A methionine, with a long and pliable side chain that suits nonpolar partners, sits in the middle of a helical patch on the target, a DUF2383 domain-containing protein from Oscillospiraceae. The binder facing it is a helical minibinder of 74 residues. Every structure and outcome here comes from computation, with predicted interface quality standing in for measured affinity.

Target sequence: MPEENTEILDEICKVCSMGQEAVNLLLPKVHDDQMRTQLFSQRKTYEQTGYKARQMLEENGEEPKNETGPMKKAMLWSGVQMNTLADSSAEHIAEMMVQGTGMGIISLQQCLNDMPKSSSNARTLAENLIRKEEQTIEQLKGML

Starting binder: SSERAFYFKFFAYAFFKFRYGKEAAKKMLKLLADIDVDSEEFKEAFKELSRRILMAKSDEEEVEAMREFLKRVQ

Modelled complex:
């Protein structure tokens, strides 16, 4: 398997794992039904996409290297707590999610740009995730 | 606030314990005790630290982000 395909699939797993972790940290802070439904939908997208990327890695005898590192987990936890101390409104949580979703898009696109020889299957999965994350940002914008 | 200090110390302890062990982490927390976590400089520096940690692609980038943060707030 070309090393570039592995790197794209691993990046997808990392973004999806971090997105799931962020949603799981934010859900206890959410009291608005519309925002809760939005977060469930995002988590489902990350779960399904991450599962597909993992399957593609395993079909080639690979495992994801590191889905969410311990420093990223620690920062997500402490950052969520700090940012929701004074304001846990649905509008503020939407803002936090827009920022986090944007970081995921940047990471995926940088990975695609660095891997021009990657296969169409791995690239398509990453591009589909970017498209879903762009749609997510449009939905979140309506909740700001 | 005491809550902001707690969350910052949690992250700092985890960071140094993971990389350098429990004794180094305890020592670092003592060195960080006087940081004004409610200052605007701290809030901006921590926001940048958060972005750099979450976007980091290597352990080296995480360490550099923390080093720059500490230089800025001390």
């Amino acid at each position: 398997m070309p090393e570039e395909n592995t790197e794209i699939l691993d990046e997808i797993c990392k973004v999806c794992s971090m997105g799931q972790e962020a949603v799981n940290l934010l859900l206890p802070k959410v009291h608005d039904d519309q925002m809760r439904t939005q977060l469930f939908s995002q988590r489902k997208t990350y779960e399904q996409t991450g599962y597909k990327a993992r399957q593609m890695l395993e079909e080639n005898g690979e495992e994801p290297k590191n889905e969410t590192g311990p420093m990223k987990k620690a920062m997500l936890w402490s950052g969520v707590q700090m940012n929701t101390l004074a304001d846990s409104s649905a509008e503020h949580i939407a803002e936090m999610m827009v920022q986090g979703t944007g970081m995921g898009i940047i990471s995926l696109q940088q990975c695609l740009n660095d891997m021009p020889k990657s296969s169409s299957n791995a690239r398509t999965l990453a591009e589909n995730l970017i498209r879903k994350e762009e749609q997510t940002i449009e939905q979140l914008k309506g909740m700001l | 606030s005491s809550e902001r200090a707690f969350y910052f110390k949690f992250f700092a302890y985890a960071f140094f314990k993971f990389r350098y062990g429990k004794e180094a982490a305890k020592k670092m927390l003592k060195l960080l005790a006087d940081i004004d976590v409610d200052s605007e400089e701290f809030k901006e520096a921590f926001k940048e630290l958060s972005r750099r940690i979450l976007m980091a692609k290597s352990d080296e980038e995480e360490v550099e982000a923390m080093r720059e943060f500490l230089k800025r707030v001390q």

That central residue is the target's Met75, flanked along its helix by Met71 and Met82. The binder's first helix lays Tyr7, Phe10, Phe11, Phe15 and Phe18 along the target from Pro70 to Leu85. Its third helix surrounds Met75 with Phe46, Leu49, Ser50, Ile53 and Leu54, while Glu62, on its fourth, pairs with the target's Lys72. All mutations are in the binder, each variant being built on the best design so far and compared with it.

## Variant 1: Phe11Ile, Glu62Asp

Phe11Ile with Glu62Asp is flagged for a large drop in predicted affinity. Ile11 still meets the target's Ala74 and Met75, though without a broad aromatic face. Asp62, a carbon shorter than glutamate, loses the salt bridge to Lys72 and only grazes Met71. Either change could be responsible, and the starting design stays.

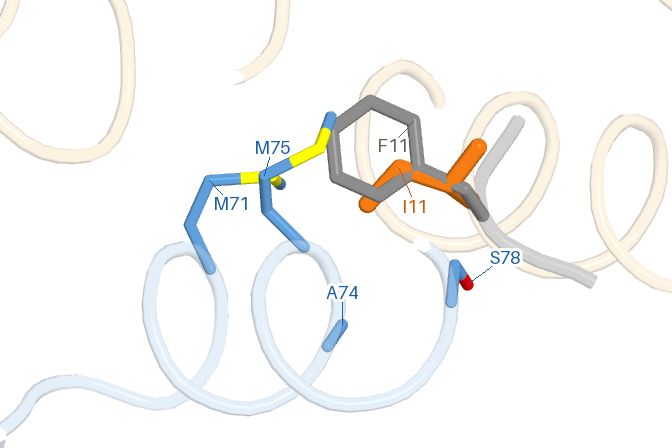
Phe11Ile near Ala74 and Met75, with the old side chain gray, the new one orange and target residues blue. Dashes in these pictures mark polar contacts in a single prediction; the text follows the consensus of the predictions, so the two can differ.

## Variant 2: Arg4Tyr, Phe15Val

The Arg4Tyr, Phe15Val variant looks like a worse binder in the prediction. Tyr4 keeps the target's Met82 and adds Leu85. Val15 still touches Met71, but the binder's neighbouring Phe18 no longer does. Thinner cover over that methionine may outweigh the contacts gained elsewhere.

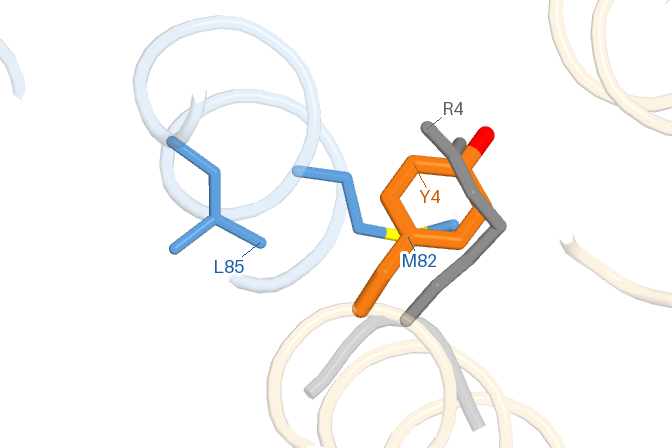
Arg4Tyr beside the target's Met82 and Leu85.

## Variant 3: Glu3Asp, Leu49Gln

After Glu3Asp and Leu49Gln, the modelled interface is plausibly less stable. Asp3 lies against the target's Leu85 as glutamate did, whereas Gln49 all but loses Met75. A polar amide is a poor substitute for leucine beside methionine, making position 49 the likelier cause.

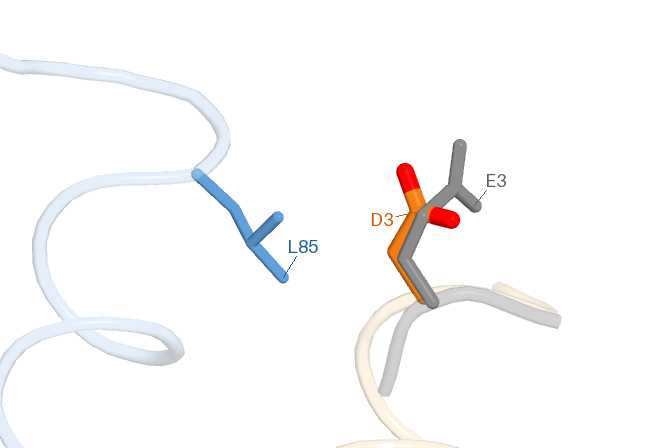
Glu3Asp beside the target's Leu85.

## Variant 4: Phe46Tyr, Glu62Gln

Following Phe46Tyr and Glu62Gln, predicted binding is enhanced. Tyr46 keeps the ring against the target's Met75 and Met82 and adds a hydrogen bond to Ser78, the small polar residue one turn from each. Neutral Gln62 keeps Met71 but gives up the salt bridge to Lys72. The new hydrogen bond is an appealing explanation, though the mutations arrive together. Both are carried forward.

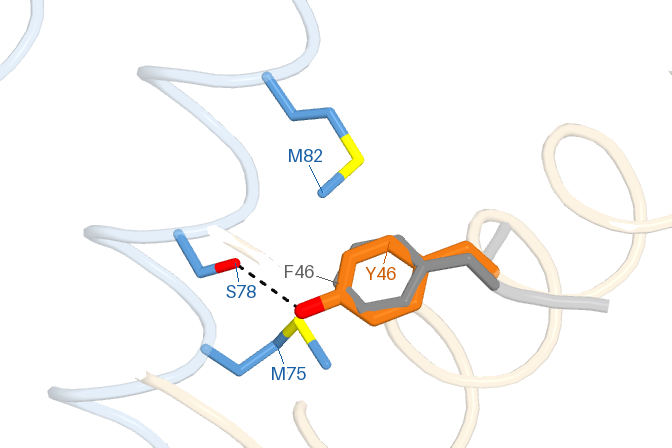
Phe46Tyr with the target's Met75, Ser78 and Met82.

## Variant 5: Ile53Val, Leu54Phe

The sequence containing Ile53Val and Leu54Phe is predicted to bind much more loosely. In the best design so far, Leu54 nestles among the target's Met18, Lys72, Met75, Leu76 and Met103. Phe54 retains only Met18 and the backbone hydrogen bond to Lys72, suggesting that a rigid ring fits this niche badly. The shorter Val53 also trades Met71 for Lys72.

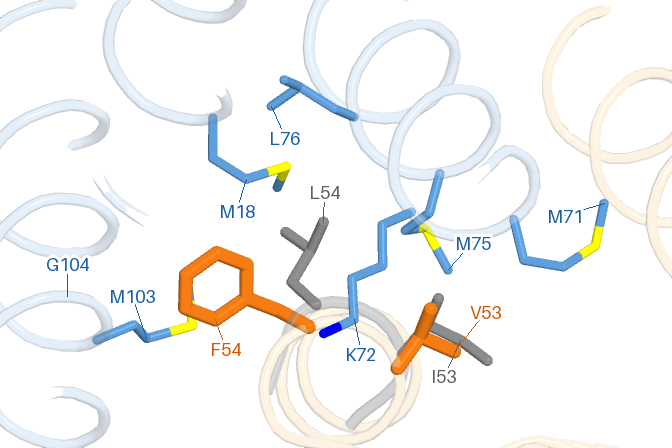
Leu54Phe and Ile53Val among the target's Met18, Met71, Lys72, Met75, Leu76 and Met103.

## Variant 6: Lys9Arg, Gln62Glu

Lys9Arg with Gln62Glu is a roughly neutral change for predicted binding, and neither is kept. Position 9 has no lasting contact with either side chain. Glu62 restores the salt bridge to the target's Lys72, while backbone hydrogen bonds shift elsewhere. The bridge therefore seems dispensable, which points indirectly to Tyr46 as the source of the earlier gain.

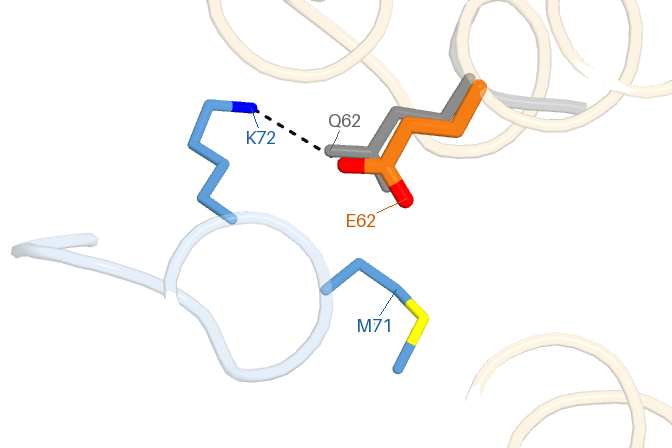
Gln62Glu beside the target's Met71 and Lys72.

## Variant 7: Arg4Lys, Leu49Val

Arg4Lys with Leu49Val sends predicted affinity down. Lys4 rests on the target's Met82 as arginine did, but Val49 scarcely reaches Met75, and the binder's Tyr7 and Tyr46 lose their hydrogen bonds to Ser78. Since valine is still nonpolar, position 49 may need leucine's shape as well as its hydrophobicity.

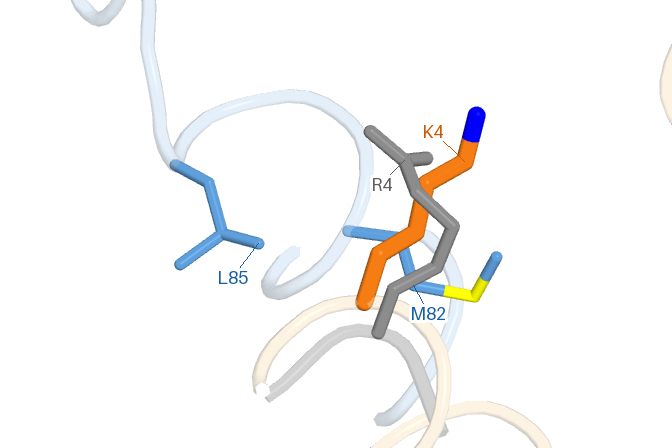
Arg4Lys near the target's Met82 and Leu85.

## Variant 8: Glu3Gln, Leu49Met, Gln62Tyr

The Glu3Gln, Leu49Met, Gln62Tyr variant looks like a far worse binder in the model. The original residues touch the target's Leu85, Met75 and Met71, respectively. The variant cannot be placed reliably, so there are no new contacts to say whether the lost charge, the more flexible methionine or the bulky tyrosine is at fault.

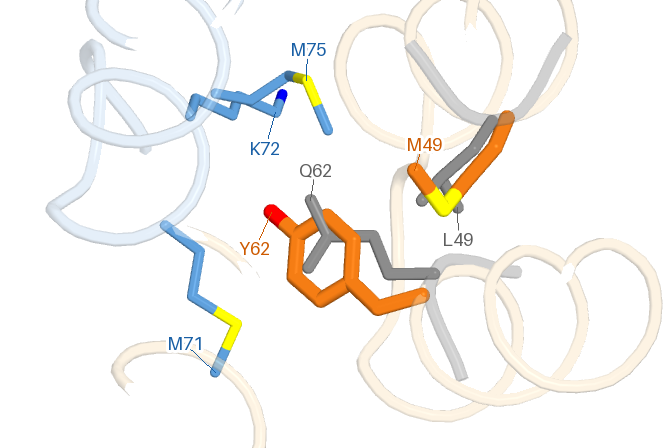
Gln62Tyr and Leu49Met near the target's Met71, Lys72 and Met75.

## Variant 9: Phe8Met, Phe11Val, Ala56Gln

With Phe8Met, Phe11Val and Ala56Gln, the computed interface is plausibly far less stable, and its geometry is uncertain. Phe8 only brushed the target, and Ala56 made a backbone hydrogen bond to Lys72. Replacing the ring over Ala74 and Met75 with a small valine is the natural suspect, but it is not tested alone.

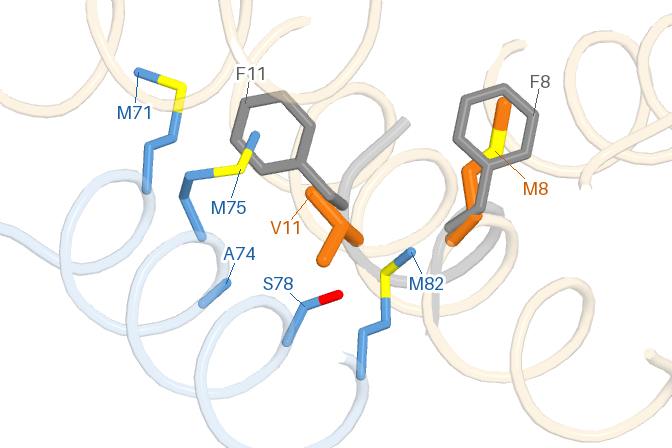
Phe11Val and Phe8Met near the target's Ala74, Met75, Ser78 and Met82.

## Variant 10: Arg4Glu, Phe15Arg

Following Arg4Glu and Phe15Arg, predicted binding is sharply reduced, and no dependable complex emerges. One mutation reverses the charge beside the target's Met82, and the other replaces the ring on Met71 with a charged group. Methionine offers a charge no partner, so the lost nonpolar cover may be costly.

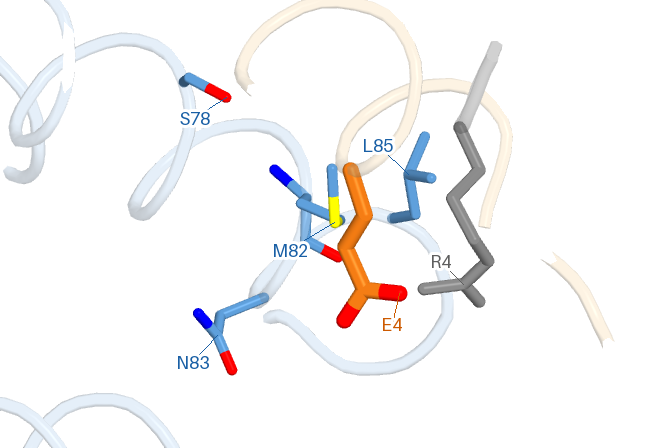
Arg4Glu, laid onto the earlier design's pose, near the target's Met82, Asn83 and Leu85.

## Variant 11: Phe11Met, Phe15Ile

The sequence containing Phe11Met and Phe15Ile is expected to bind far more loosely. Met11 keeps the target's Ala74 and Met75 and adds Ser78, while Ile15 stays on Met71. Elsewhere, contacts are both gained and lost, and they do not readily explain so large a drop. Flat rings may simply fit these methionines better than aliphatic chains do.

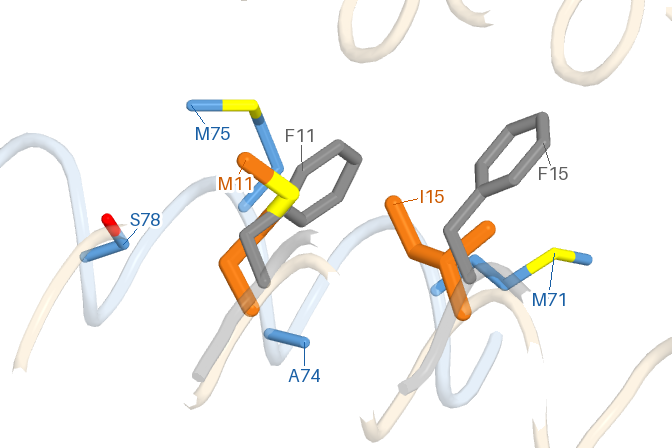
Phe11Met and Phe15Ile with the target's Met71, Ala74, Met75 and Ser78.

## Variant 12: Phe42Leu, Gln62Ala

Phe42Leu with Gln62Ala is a major setback for predicted binding, leaving the binder's placement in doubt. Phe42 only skimmed the target's Met82, but it may support the binder's own fold. Alanine at 62 removes most of the side chain that lay against Met71. The two effects cannot be separated.

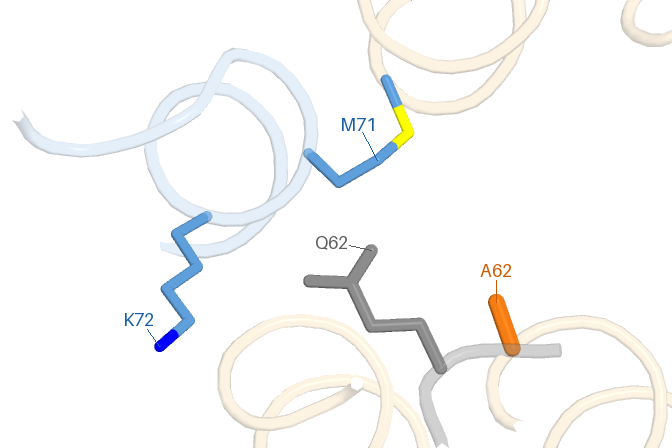
Gln62Ala, laid onto the earlier design's pose, near the target's Met71 and Lys72.

## Variant 13: Glu3Thr, Phe11Ile

Glu3Thr with Phe11Ile brings a steep fall in predicted affinity and no trustworthy arrangement. Threonine shortens the side chain that met the target's Leu85, and isoleucine again removes the ring from Ala74 and Met75. A second poor result with a different companion strengthens the case against Ile11.

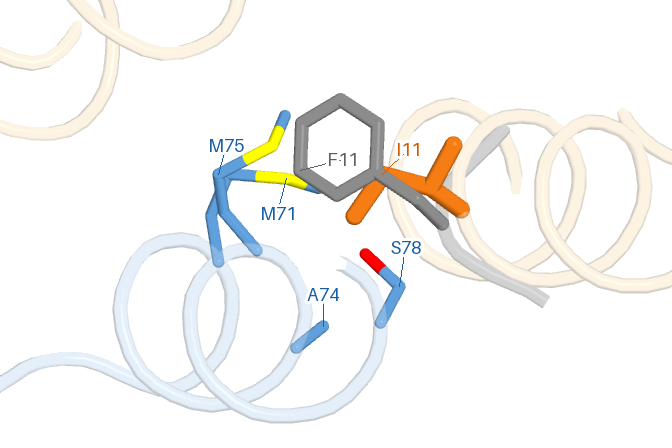
Phe11Ile near the target's Met71, Ala74, Met75 and Ser78.

## Variant 14: Ala14Ile, Ile53Glu, Ala56Gln

The Ala14Ile, Ile53Glu, Ala56Gln variant looks like a much poorer binder, and the model cannot settle where it sits. Ile53 lay against the target's Met71 and Met75, where a carboxylate would probably be costly to bury. Added bulk at 14, near Met71 and Ala74, or at 56, in the loop by Lys72, could also contribute.

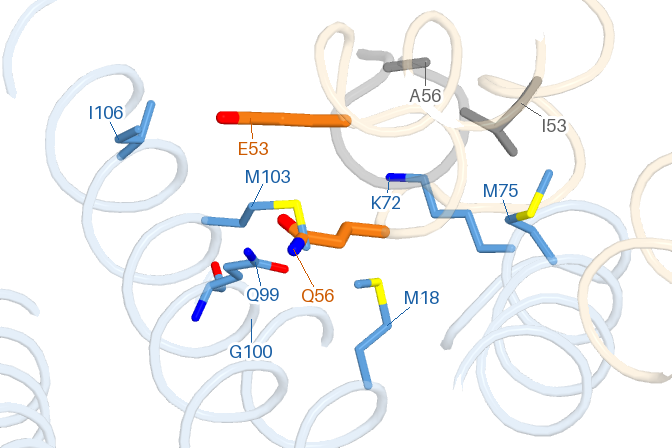
Ile53Glu and Ala56Gln, laid onto the earlier design's pose, near the target's Lys72, Met75 and Met103.

## Variant 15: Phe6Tyr, Ala14Lys, Arg19Tyr

After Phe6Tyr, Ala14Lys and Arg19Tyr, the modelled interface is plausibly more stable. All three sit at the rim, making only glancing contact before and after: position 6 with the target's Trp77, 14 with Met71 and Ala74, and 19 with Met71. Elsewhere, the binder's Phe10 loses Ala74, Ile53 loses Met71, and Tyr7 loses its backbone hydrogen bond to Ser78. The contacts do not explain the gain, and no single mutation can be credited. All three are carried forward.

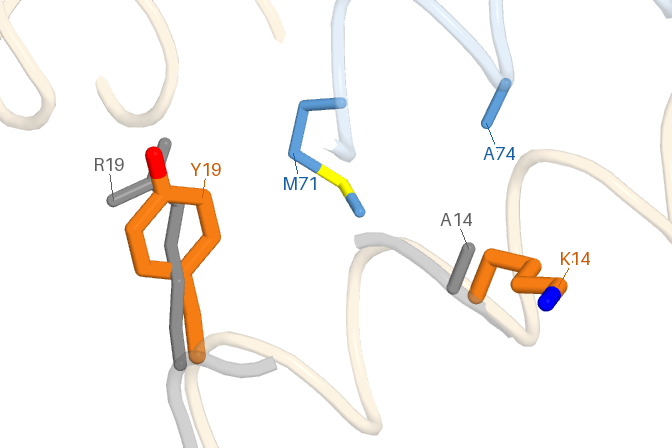
Ala14Lys and Arg19Tyr near the target's Met71 and Ala74.

## Variant 16: Leu49Tyr, Ser50Asp, Leu54Ala

Following Leu49Tyr, Ser50Asp and Leu54Ala, predicted binding is greatly reduced, with no credible structure for the complex. All three original residues touch the target's Met75. The variant puts a large ring and a negative charge beside it and cuts back the leucine reaching toward Met18, Leu76 and Met103. Any of these could spoil the fit.

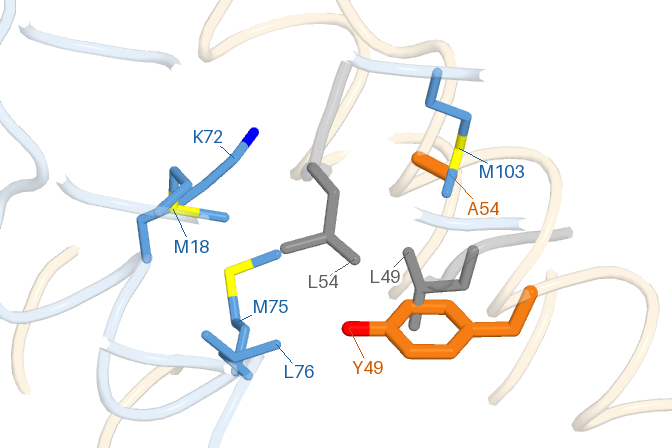
Leu54Ala and Leu49Tyr near the target's Met18, Met75, Leu76 and Met103.

## Variant 17: Arg4Trp, Phe18Tyr, Leu49Trp

The sequence containing Arg4Trp, Phe18Tyr and Leu49Trp is predicted to bind much less tightly. Trp4 adds the target's Leu85 to its Met82 contact, and Tyr18 keeps Pro70 and Met71. Trp49, however, loses its hold on Met75, while the binder's Tyr46 loses Ser78 and Gln62 loses Met71. The indole may be too large for leucine's place.

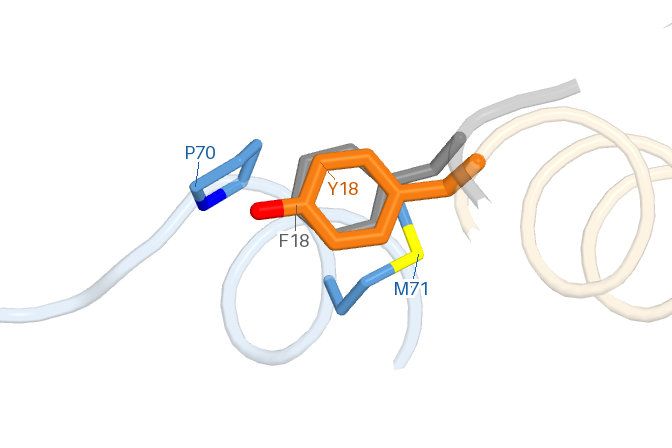
Phe18Tyr beside the target's Pro70 and Met71.

## Variant 18: Arg4Tyr, Phe11Trp

Arg4Tyr with Phe11Trp is a severe setback for predicted binding. Tyr4 stays on the target's Met82. Trp11 keeps Ala74 and Met75 and gains a hydrogen bond to the backbone of Met71, while the binder's Gln62 slips off that residue. These contacts hardly account for the loss. Aromatic character alone may not suffice at 11, although Tyr4 has also appeared in a poorer variant before.

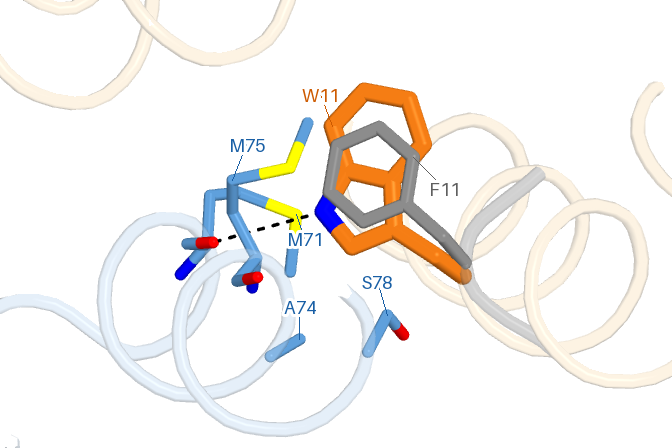
Phe11Trp with the target's Met71, Ala74, Met75 and Ser78.

## Variant 19: Tyr6Trp, Leu54Lys

Tyr6Trp with Leu54Lys lowers predicted affinity drastically and leaves the docking unresolved. Tyr6 made only light contact with the target's Trp77. Lys54 is the likelier problem, since it would bring a positive charge into leucine's largely nonpolar niche, next to the target's own Lys72.

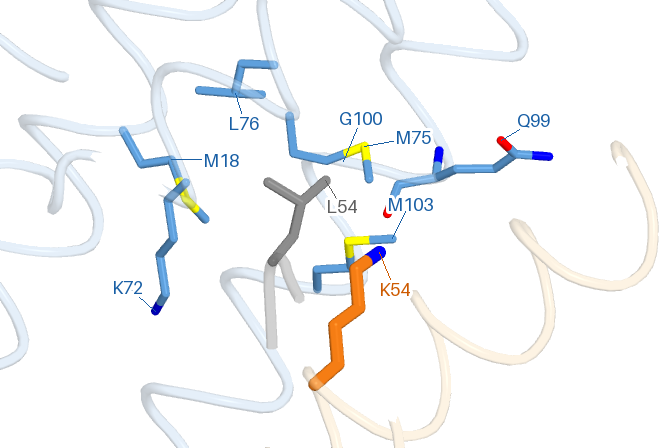
Leu54Lys, laid onto the earlier design's pose, among the target's Met18, Lys72, Met75, Leu76 and Met103.

## The resulting design

The best design overall is variant 15, carrying Phe6Tyr, Ala14Lys, Arg19Tyr, Phe46Tyr and Glu62Gln. It is predicted to bind far better than the starting design, and its interface is modelled with confidence.

Final binder: SSERAYYFKFFAYKFFKFYYGKEAAKKMLKLLADIDVDSEEFKEAYKELSRRILMAKSDEEQVEAMREFLKRVQ

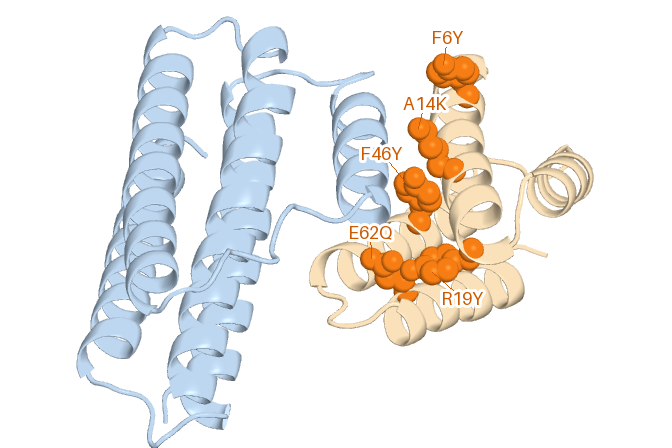
The whole final complex, with the target pale blue, the binder pale orange and side chains that differ from the start as orange spheres.

## What this target wants

The predictions favor closely fitted nonpolar side chains around the target's methionines, though every variant combines mutations and each preference is therefore an inference. On the binder's first helix, they favor phenylalanine at 11, over the target's Ala74 and Met75, and at 15, over Met71. The binder's Tyr7, Phe10 and Met55 are never varied but extend the interface to the target's Trp77, Leu85 and Ile106.

On the third helix, they favor Leu49 and Ile53 against Met75, and Leu54 in the niche bounded by Met18, Leu76 and Met103. Tyrosine suits position 46, where its ring covers Met75 and Met82 and its hydroxyl can reach Ser78. At 62, glutamine or glutamate can lie against Met71, with no evident need for the salt bridge to Lys72.

The rim accepts Tyr6, Lys14 and Tyr19 together, whereas no variant altering Glu3 or Arg4 comes out ahead. The changes to avoid are shrinking, enlarging or adding charge to the side chains at 11, 15, 49, 53 and 54, even when the replacement offers an extra contact.